The target was CDP-paratose 2-epimerase from Phycisphaerae.

Target sequence: MLTARARIPRPLSEVFPFFSNARNLAKLTPANMHFTILTEGEIDMKPGAILDYKLKVKGLPVRWRTEITVWEPPHRFADLQAKGPFRQWIHEHRFIDEGDSTLMQDRVRYKVWGGCLVHWLVKRDNAKVFAHRNKVMQELFPPKDARS

Starting minibinder sequence: DERLFLASQFAAMYYNYYTNDPDEAERLYDELYRRYRNGSSLDGVREYLRELAEKHPDFREYFEAMLREYLPP

Predicted structure:
């Protein structure tokens, strides 16, 4: 199980629509992973939507097909790996309205081949991805009165 | 053996992506370790991965890239 939390200092009405555009996912992924969406055209975010993408892991290409399974704007969506590098990957995204801020919560249920070393690597690497995502979100959605 | 670990992970990942058979990907993972143990070398592992790549042209290039990166001769 992976979990993440991040408080974004903007209202839910500004934060959630960012996730309605699947092409924004590239902005949330570290540049060294070379995240590239392979799906052409507009992606209508709803249950059954398919997103194909590729990335690099330790110098080698990895392909991934994601299916949206739940779409409940502005509070929740879920996706799963339909094809990809994990035995299982099920990701729930929750958005809690805190008035002038939004609390983002993530839960990932996953399975891998191999033992505890692989689980440790997955946890470590995903912590870095979530930290990068939070950094980008803070940059895109700064506090209303913040001075840069 | 870090090379065996990484090659086995990528082989299972690529196999699963193209076949959507996570149990068979696990059997592949285990078979690579068995071949290493029996031969005390990476030669049996390389041979099996080459055989698998020939059988499955749709992911051959990924297996070949993985072999070049982690299991060079």

All structures were modelled, and every effect on binding is a prediction drawn from them rather than a measurement.

## Candidate 1

F5L/Y29F/A65L/E69I was applied to the starting design, the first parent. Binder Phe5, in helix 1, lay against target Leu117, Val118 and Leu121, and Tyr29, in helix 2, against target Trp113 and Gly114. Ala65 and Glu69, in helix 4, only grazed target Leu60.

Predicted affinity rose, and this became the parent. Leu5 and Phe29 kept their predecessors' contacts, while Leu65 and Ile69 covered target Leu60, with Leu65 also reaching Pro61. Binder Glu2 gained a salt bridge to target Arg124. Better burial of the hydrophobic Leu60 may have helped, although no edit was tested alone.

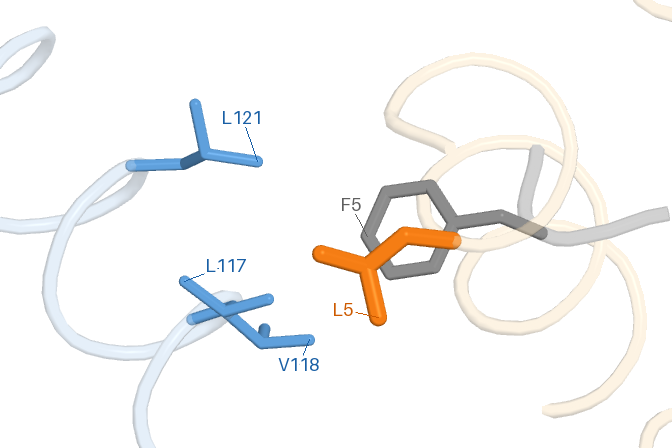
F5L beside target Leu117, Val118 and Leu121, with the old side chain gray, the new one orange and target residues blue. These views use one predicted model apiece and draw its polar contacts as dashes; the text counts only contacts that most of the models share.

## Candidate 2

In L6R/M66V, the replaced Leu6 of helix 1 had contacted target Lys58, and Met66 of helix 4 had rested on target Leu60.

The modelled interface improved, and both edits were carried forward. Arg6 reached target Leu121 and formed a salt bridge with Asp125, while Val66 largely withdrew from Leu60. The new charge pair probably outweighed any repulsion from nearby target Lys58 and Arg124.

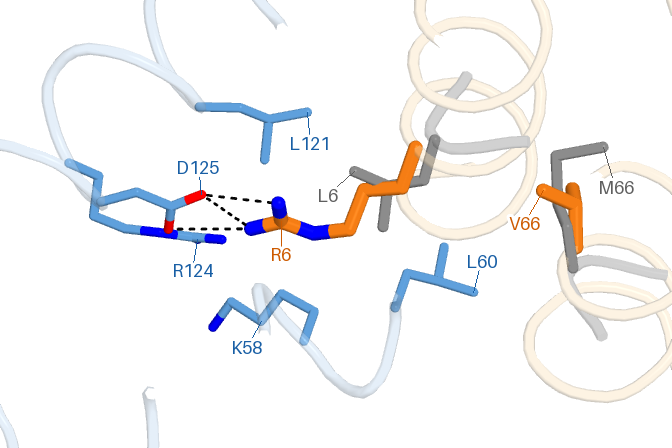
L6R/M66V with target Lys58, Leu60, Leu121, Arg124 and Asp125.

## Candidate 3

F29Q/I69V changed the binder ring that touched target Trp113, Gly114 and Val118, and shortened a side chain lying on target Leu60.

Computed binding went down sharply, so the parent stood. Gln29 hydrogen-bonded to the backbone of target Trp113 and Gly114 but lost Val118, and binder Glu26 lost its own bond to Gly114. Val69 still met Leu60. The new polar contacts may have been poor compensation, though the smaller Val69 could also have contributed.

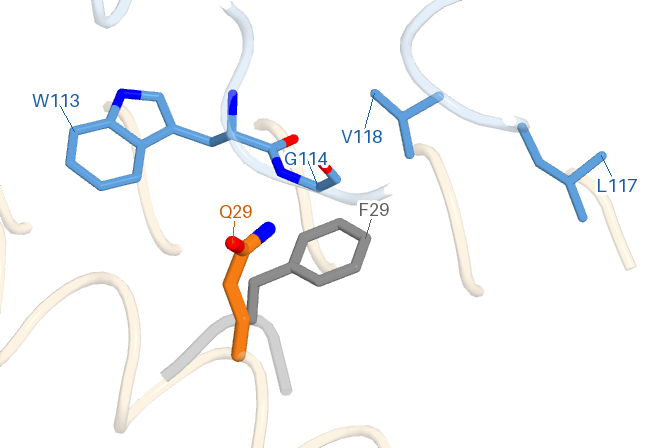
F29Q near target Trp113, Gly114, Leu117 and Val118.

## Candidate 4

R6I/F10W/Y14M/Y17W ran along helix 1. Binder Arg6 paired with target Asp125, Phe10 covered target Val57 and Leu60, Tyr14 hydrogen-bonded to the backbone of target Pro61, and Tyr17 lay across target Arg63, Lys83 and Gly84.

A large predicted loss followed, and the edits were dropped. Ile6 kept only target Lys58, Trp10 traded Val57 for Val62, and Met14 made no stable contact. Trp17 retained the tyrosine's neighbors and added a backbone hydrogen bond to Lys83. Losing the polar anchors at binder positions 6 and 14 was a plausible cause.

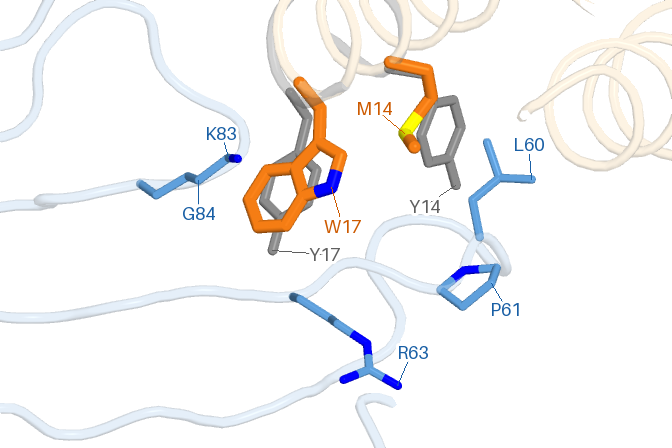
Y17W/Y14M with target Leu60, Pro61, Arg63, Lys83 and Gly84.

## Candidate 5

Y17Q/E26A removed the binder ring beside target Arg63, Lys83 and Gly84, along with a helix 2 glutamate that paired with target Arg87, touched Trp113 and bonded to the Gly114 backbone.

The pair was expected to hurt binding considerably and was not kept. Gln17 only brushed target Arg63, and Ala26 scarcely reached Trp113. Giving up both a broad aromatic contact and a salt bridge probably explained the result.

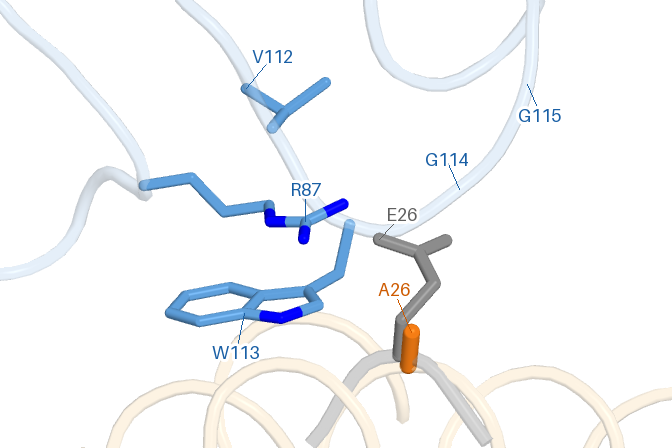
E26A among target Arg87, Val112, Trp113, Gly114 and Gly115.

## Candidate 6

Both edits in P22R/F29S lay in helix 2, where Pro22 contacted target Trp113 and Phe29 spanned target Trp113, Gly114 and Val118.

Predicted affinity was essentially unchanged, and the parent was retained. Arg22 bonded to the backbone of target Arg87, despite their like charges, and binder Asp23 lost its salt bridge there. Ser29 and binder Tyr33 bonded to the target Gly114 backbone, while binder Glu26 no longer did. The phenylalanine was thus dispensable in this setting, perhaps because a small serine let Tyr33 approach the loop.

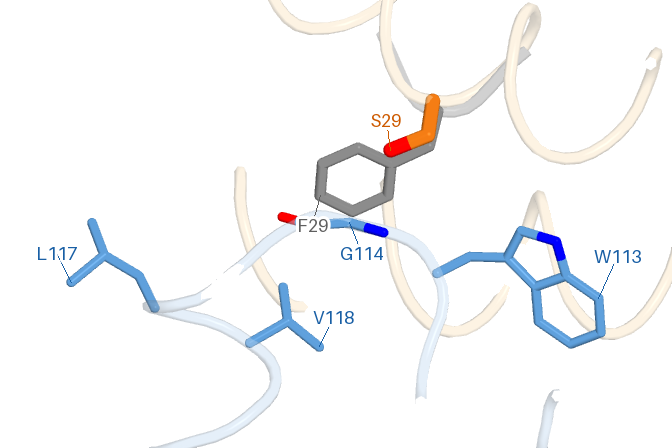
F29S beside target Trp113, Gly114, Leu117 and Val118.

## Candidate 7

E2K/A12E altered the charge of helix 1. Binder Glu2 had touched target Leu121 and paired with Arg124, and Ala12 had sat against target Trp113.

The modelled interface deteriorated severely, leaving the parent in place. No reliable binding arrangement emerged, so new contacts could not be assigned. Lys2 may have repelled target Arg124, and Glu12 may have crowded the tryptophan with a charged group.

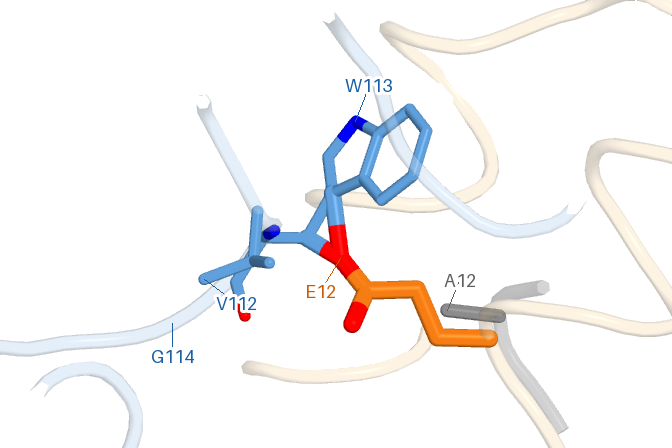
A12E next to target Val112, Trp113 and Gly114.

## Candidate 8

R6L/M13A restored the original leucine in place of the arginine paired with target Asp125, and trimmed binder Met13, which touched target Val62 and Pro85.

Predicted affinity fell steeply, and neither edit was adopted. Leu6 contacted only target Lys58, and Ala13 only Pro85. Binder Tyr14 and Glu26 lost their hydrogen bonds to the target backbone, although binder Asn16 gained one to Gly84. The missing salt bridge was a likely contributor.

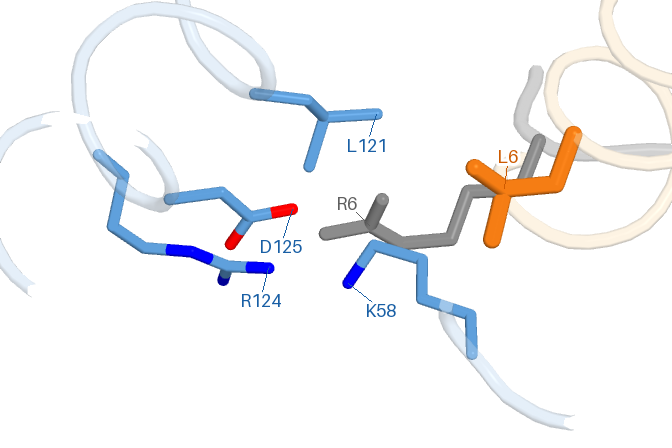
R6L with target Lys58, Leu121, Arg124 and Asp125.

## Candidate 9

R6L/N16G combined the same reversion opposite target Asp125 with removal of the binder Asn16 side chain, which leaned on target Trp113.

This too gave a large predicted loss and was discarded. Leu6 again reached only target Lys58, and Gly16 had no lasting contact. The repeated result pointed toward Arg6 being valuable, but glycine could also have weakened helix 1.

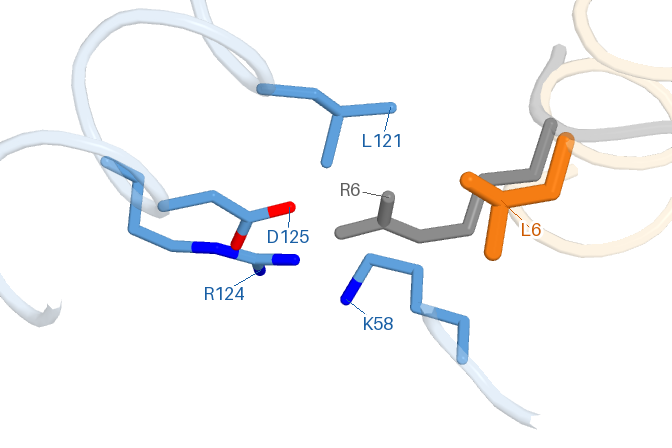
R6L facing target Lys58, Leu121, Arg124 and Asp125.

## Candidate 10

F10K/A25V replaced the binder phenylalanine over target Val57 and Leu60, and enlarged a helix 2 alanine adjoining target Trp113.

Computed binding dropped heavily, and the parent stayed. The binder could not be placed with confidence. A charged lysine would suit the hydrophobic patch poorly, and a branched valine might not fit beside the tryptophan.

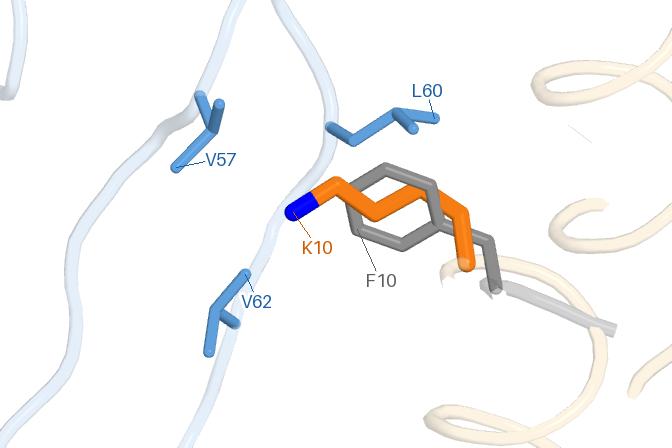
F10K near target Val57, Leu60 and Val62.

## Candidate 11

Q9N/F29L/Y62L/L65I spanned three helices. Binder Gln9 touched target Val118, Phe29 met target Trp113, Gly114 and Val118, and Tyr62 and Leu65 both rested on target Pro61.

These edits were expected to hurt substantially and were set aside. Asn9 kept target Val118, but Leu29 only skimmed Trp113 and Gly114. Leu62 and Ile65 both left Pro61 for Leu60, which Leu62 hardly reached. Binder Asp23 also lost its salt bridge to target Arg87. Several modest losses may have accumulated.

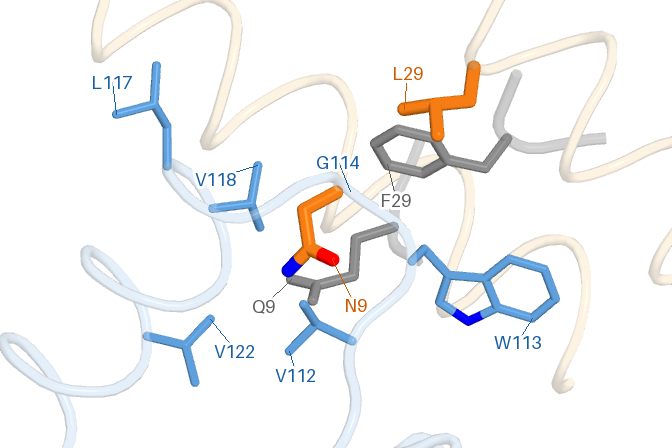
Q9N/F29L with target Val112, Trp113, Gly114, Leu117, Val118 and Val122.

## Candidate 12

F10L/A12L/I69V/Y70W changed binder Ala12, next to target Trp113, and the binder's Phe10, Ile69 and Tyr70 around target Leu60. Phe10 also touched target Val57, and Tyr70 bonded to the Lys58 backbone.

Predicted affinity fell markedly, and the candidate was dropped. Its position on the target was uncertain, so no contacts could be read. As in candidate 7, enlarging Ala12 may have crowded target Trp113, though reshaping the cluster around Leu60 was equally plausible as a cause.

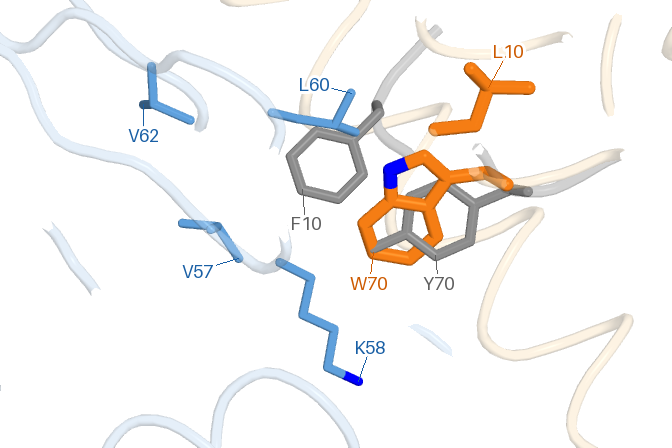
F10L/Y70W around target Val57, Lys58, Leu60 and Val62.

## Candidate 13

M13S/Y70L shortened binder Met13, which met target Val62 and Pro85, and replaced Tyr70, which covered target Leu60 and bonded to the Lys58 backbone.

The result was a predicted gain, and this became the parent. Ser13 stayed against target Pro85 and hydrogen-bonded to its backbone, while Leu70 kept Leu60 without the Lys58 bond. Binder Leu5 newly reached target Trp120, and binder Gln9 reached Val112. The small hydroxyl side chain may have let helix 1 settle more closely while satisfying a backbone carbonyl, but the edits were not separated.

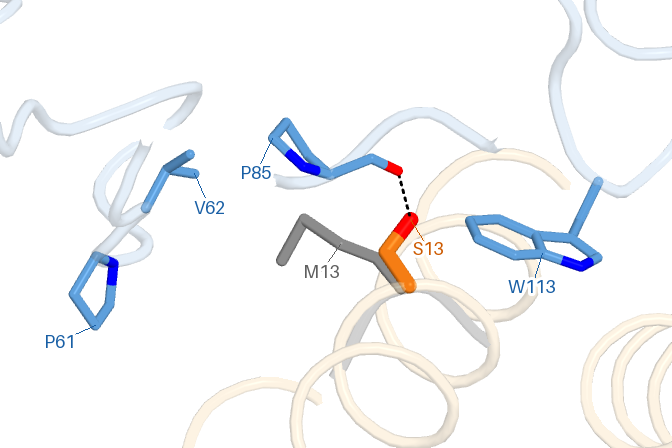
M13S with target Pro61, Val62, Pro85 and Trp113.

## Candidate 14

In L5F/A12T/Y17R/P22A, binder Leu5 had contacted target Leu117, Trp120 and Leu121, and Tyr17 had covered target Arg63, Lys83 and Gly84. Ala12 adjoined target Trp113, to which Pro22 made a backbone hydrogen bond.

The modelled interface deteriorated greatly, and the parent was kept. No dependable complex was obtained. Phe5 had been accommodated in the starting design, so likelier causes were crowding by Thr12 or repulsion between Arg17 and the target's basic residues.

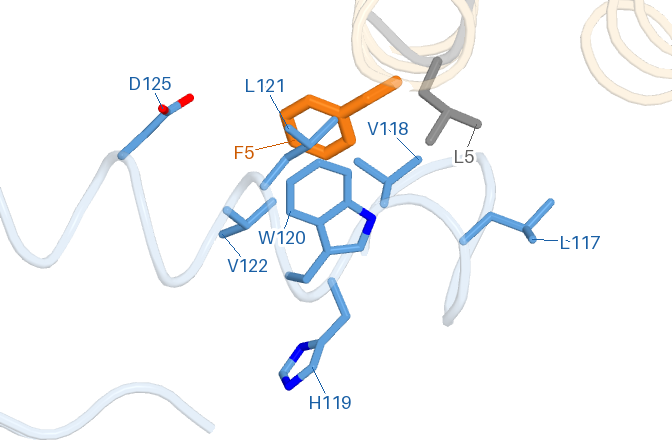
L5F, overlaid on the parent's pose, beside target Leu117, Val118, Trp120 and Leu121.

## Candidate 15

Y17F/A25G removed the hydroxyl from the binder ring near target Arg63, Lys83 and Gly84, and the methyl group lying against target Trp113.

Despite these small changes, computed binding went far down, and both were dropped. Phe17 kept its neighbors and added a backbone hydrogen bond to target Lys83, while Gly25 nearly lost Trp113. Binder Glu2 and Leu5 left target Trp120, and Gln9 left Val112. Glycine may have loosened helix 2, but the contacts did not fully explain the size of the loss.

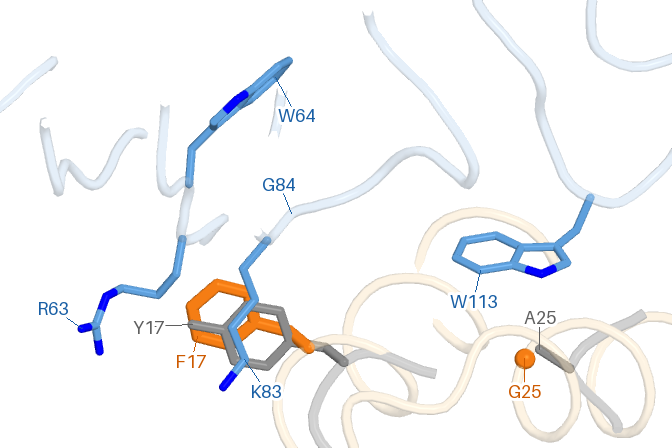
Y17F/A25G with target Arg63, Trp64, Lys83, Gly84 and Trp113.

## Candidate 16

R6Y/I69Y put tyrosines in place of binder Arg6, which touched target Lys58 and Leu121 and paired with Asp125, and binder Ile69, which lay on target Leu60.

Predicted affinity fell, so the parent remained. Tyr6 kept target Lys58 and Leu121 and hydrogen-bonded to Arg124 and Asp125, while Tyr69 extended to Gly59. The binder lost its contacts with target Trp120. Neutral hydrogen bonds may have only partly replaced the salt bridge.

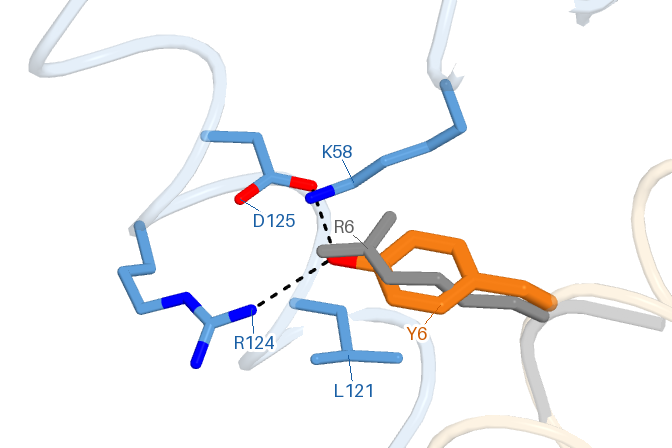
R6Y among target Lys58, Leu121, Arg124 and Asp125.

## Candidate 17

R6H/L65F exchanged the binder arginine paired with target Asp125 and the helix 4 leucine resting on target Pro61.

The outcome was a predicted loss, and the edits were not retained. His6 touched target Lys58 and Leu121 but formed no salt bridge, and Phe65 kept Pro61. Contact with target Trp120 again disappeared. A shorter, mostly neutral histidine probably could not engage Asp125 as arginine had.

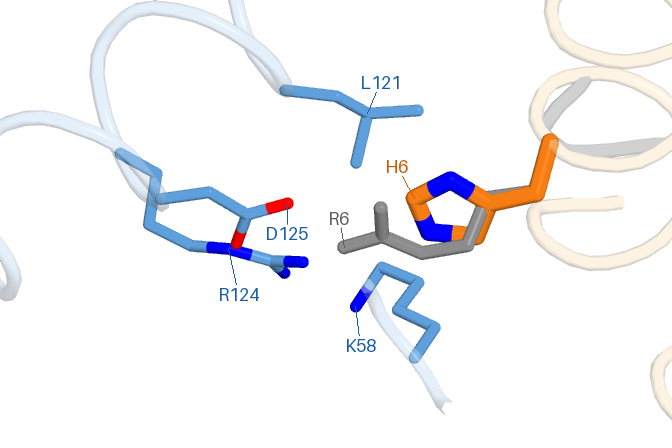
R6H with target Lys58, Leu121, Arg124 and Asp125.

## Final design and target preferences

Candidate 13 was the best overall, with a confidently modelled interface and a large predicted gain over the start. It carried F5L/L6R/M13S/Y29F/A65L/M66V/E69I/Y70L.

Final sequence: DERLLRASQFAASYYNYYTNDPDEAERLFDELYRRYRNGSSLDGVREYLRELAEKHPDFREYFELVLRILLPP

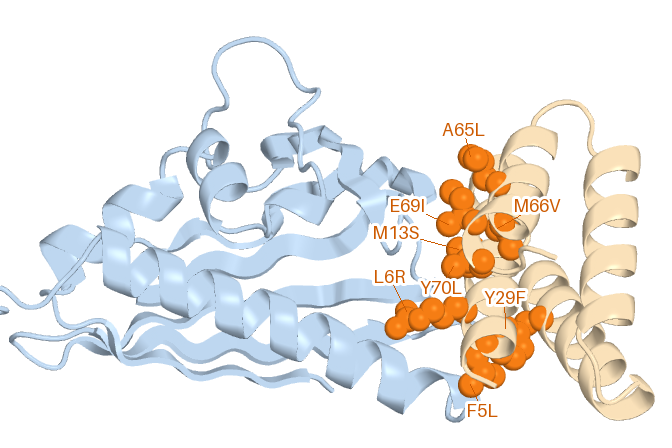
The final complex, with the target pale blue, the binder pale orange and side chains that differ from the start as orange spheres.

Because edits always came in groups, preferences at single positions remained inferences. Along the target helix, the predictions favored leucine at binder position 5 against Leu117, Trp120 and Leu121, flanked by Glu2 and Arg6 pairing with target Arg124 and Asp125. Around target Val57, Leu60 and Pro61, they favored hydrophobic cover from binder Phe10, Tyr62, Leu65, Ile69 and Leu70, plus the hydrogen bond from Tyr14 to the target backbone.

Beside target Trp113, the predictions favored alanines at binder positions 12 and 25, with Asp23 and Glu26 pairing with target Arg87. Phenylalanine suited binder position 29, although serine was tolerated alongside P22R. A small hydrogen-bond donor, Ser13, suited target Pro85, and Tyr17 suited the surface formed by target Arg63, Lys83 and Gly84.

The predictions argued against enlarging binder Ala12, replacing Arg6, Phe10 or Tyr17, introducing glycine into the contacting helices, and placing positive charge at binder position 2, opposite target Arg124.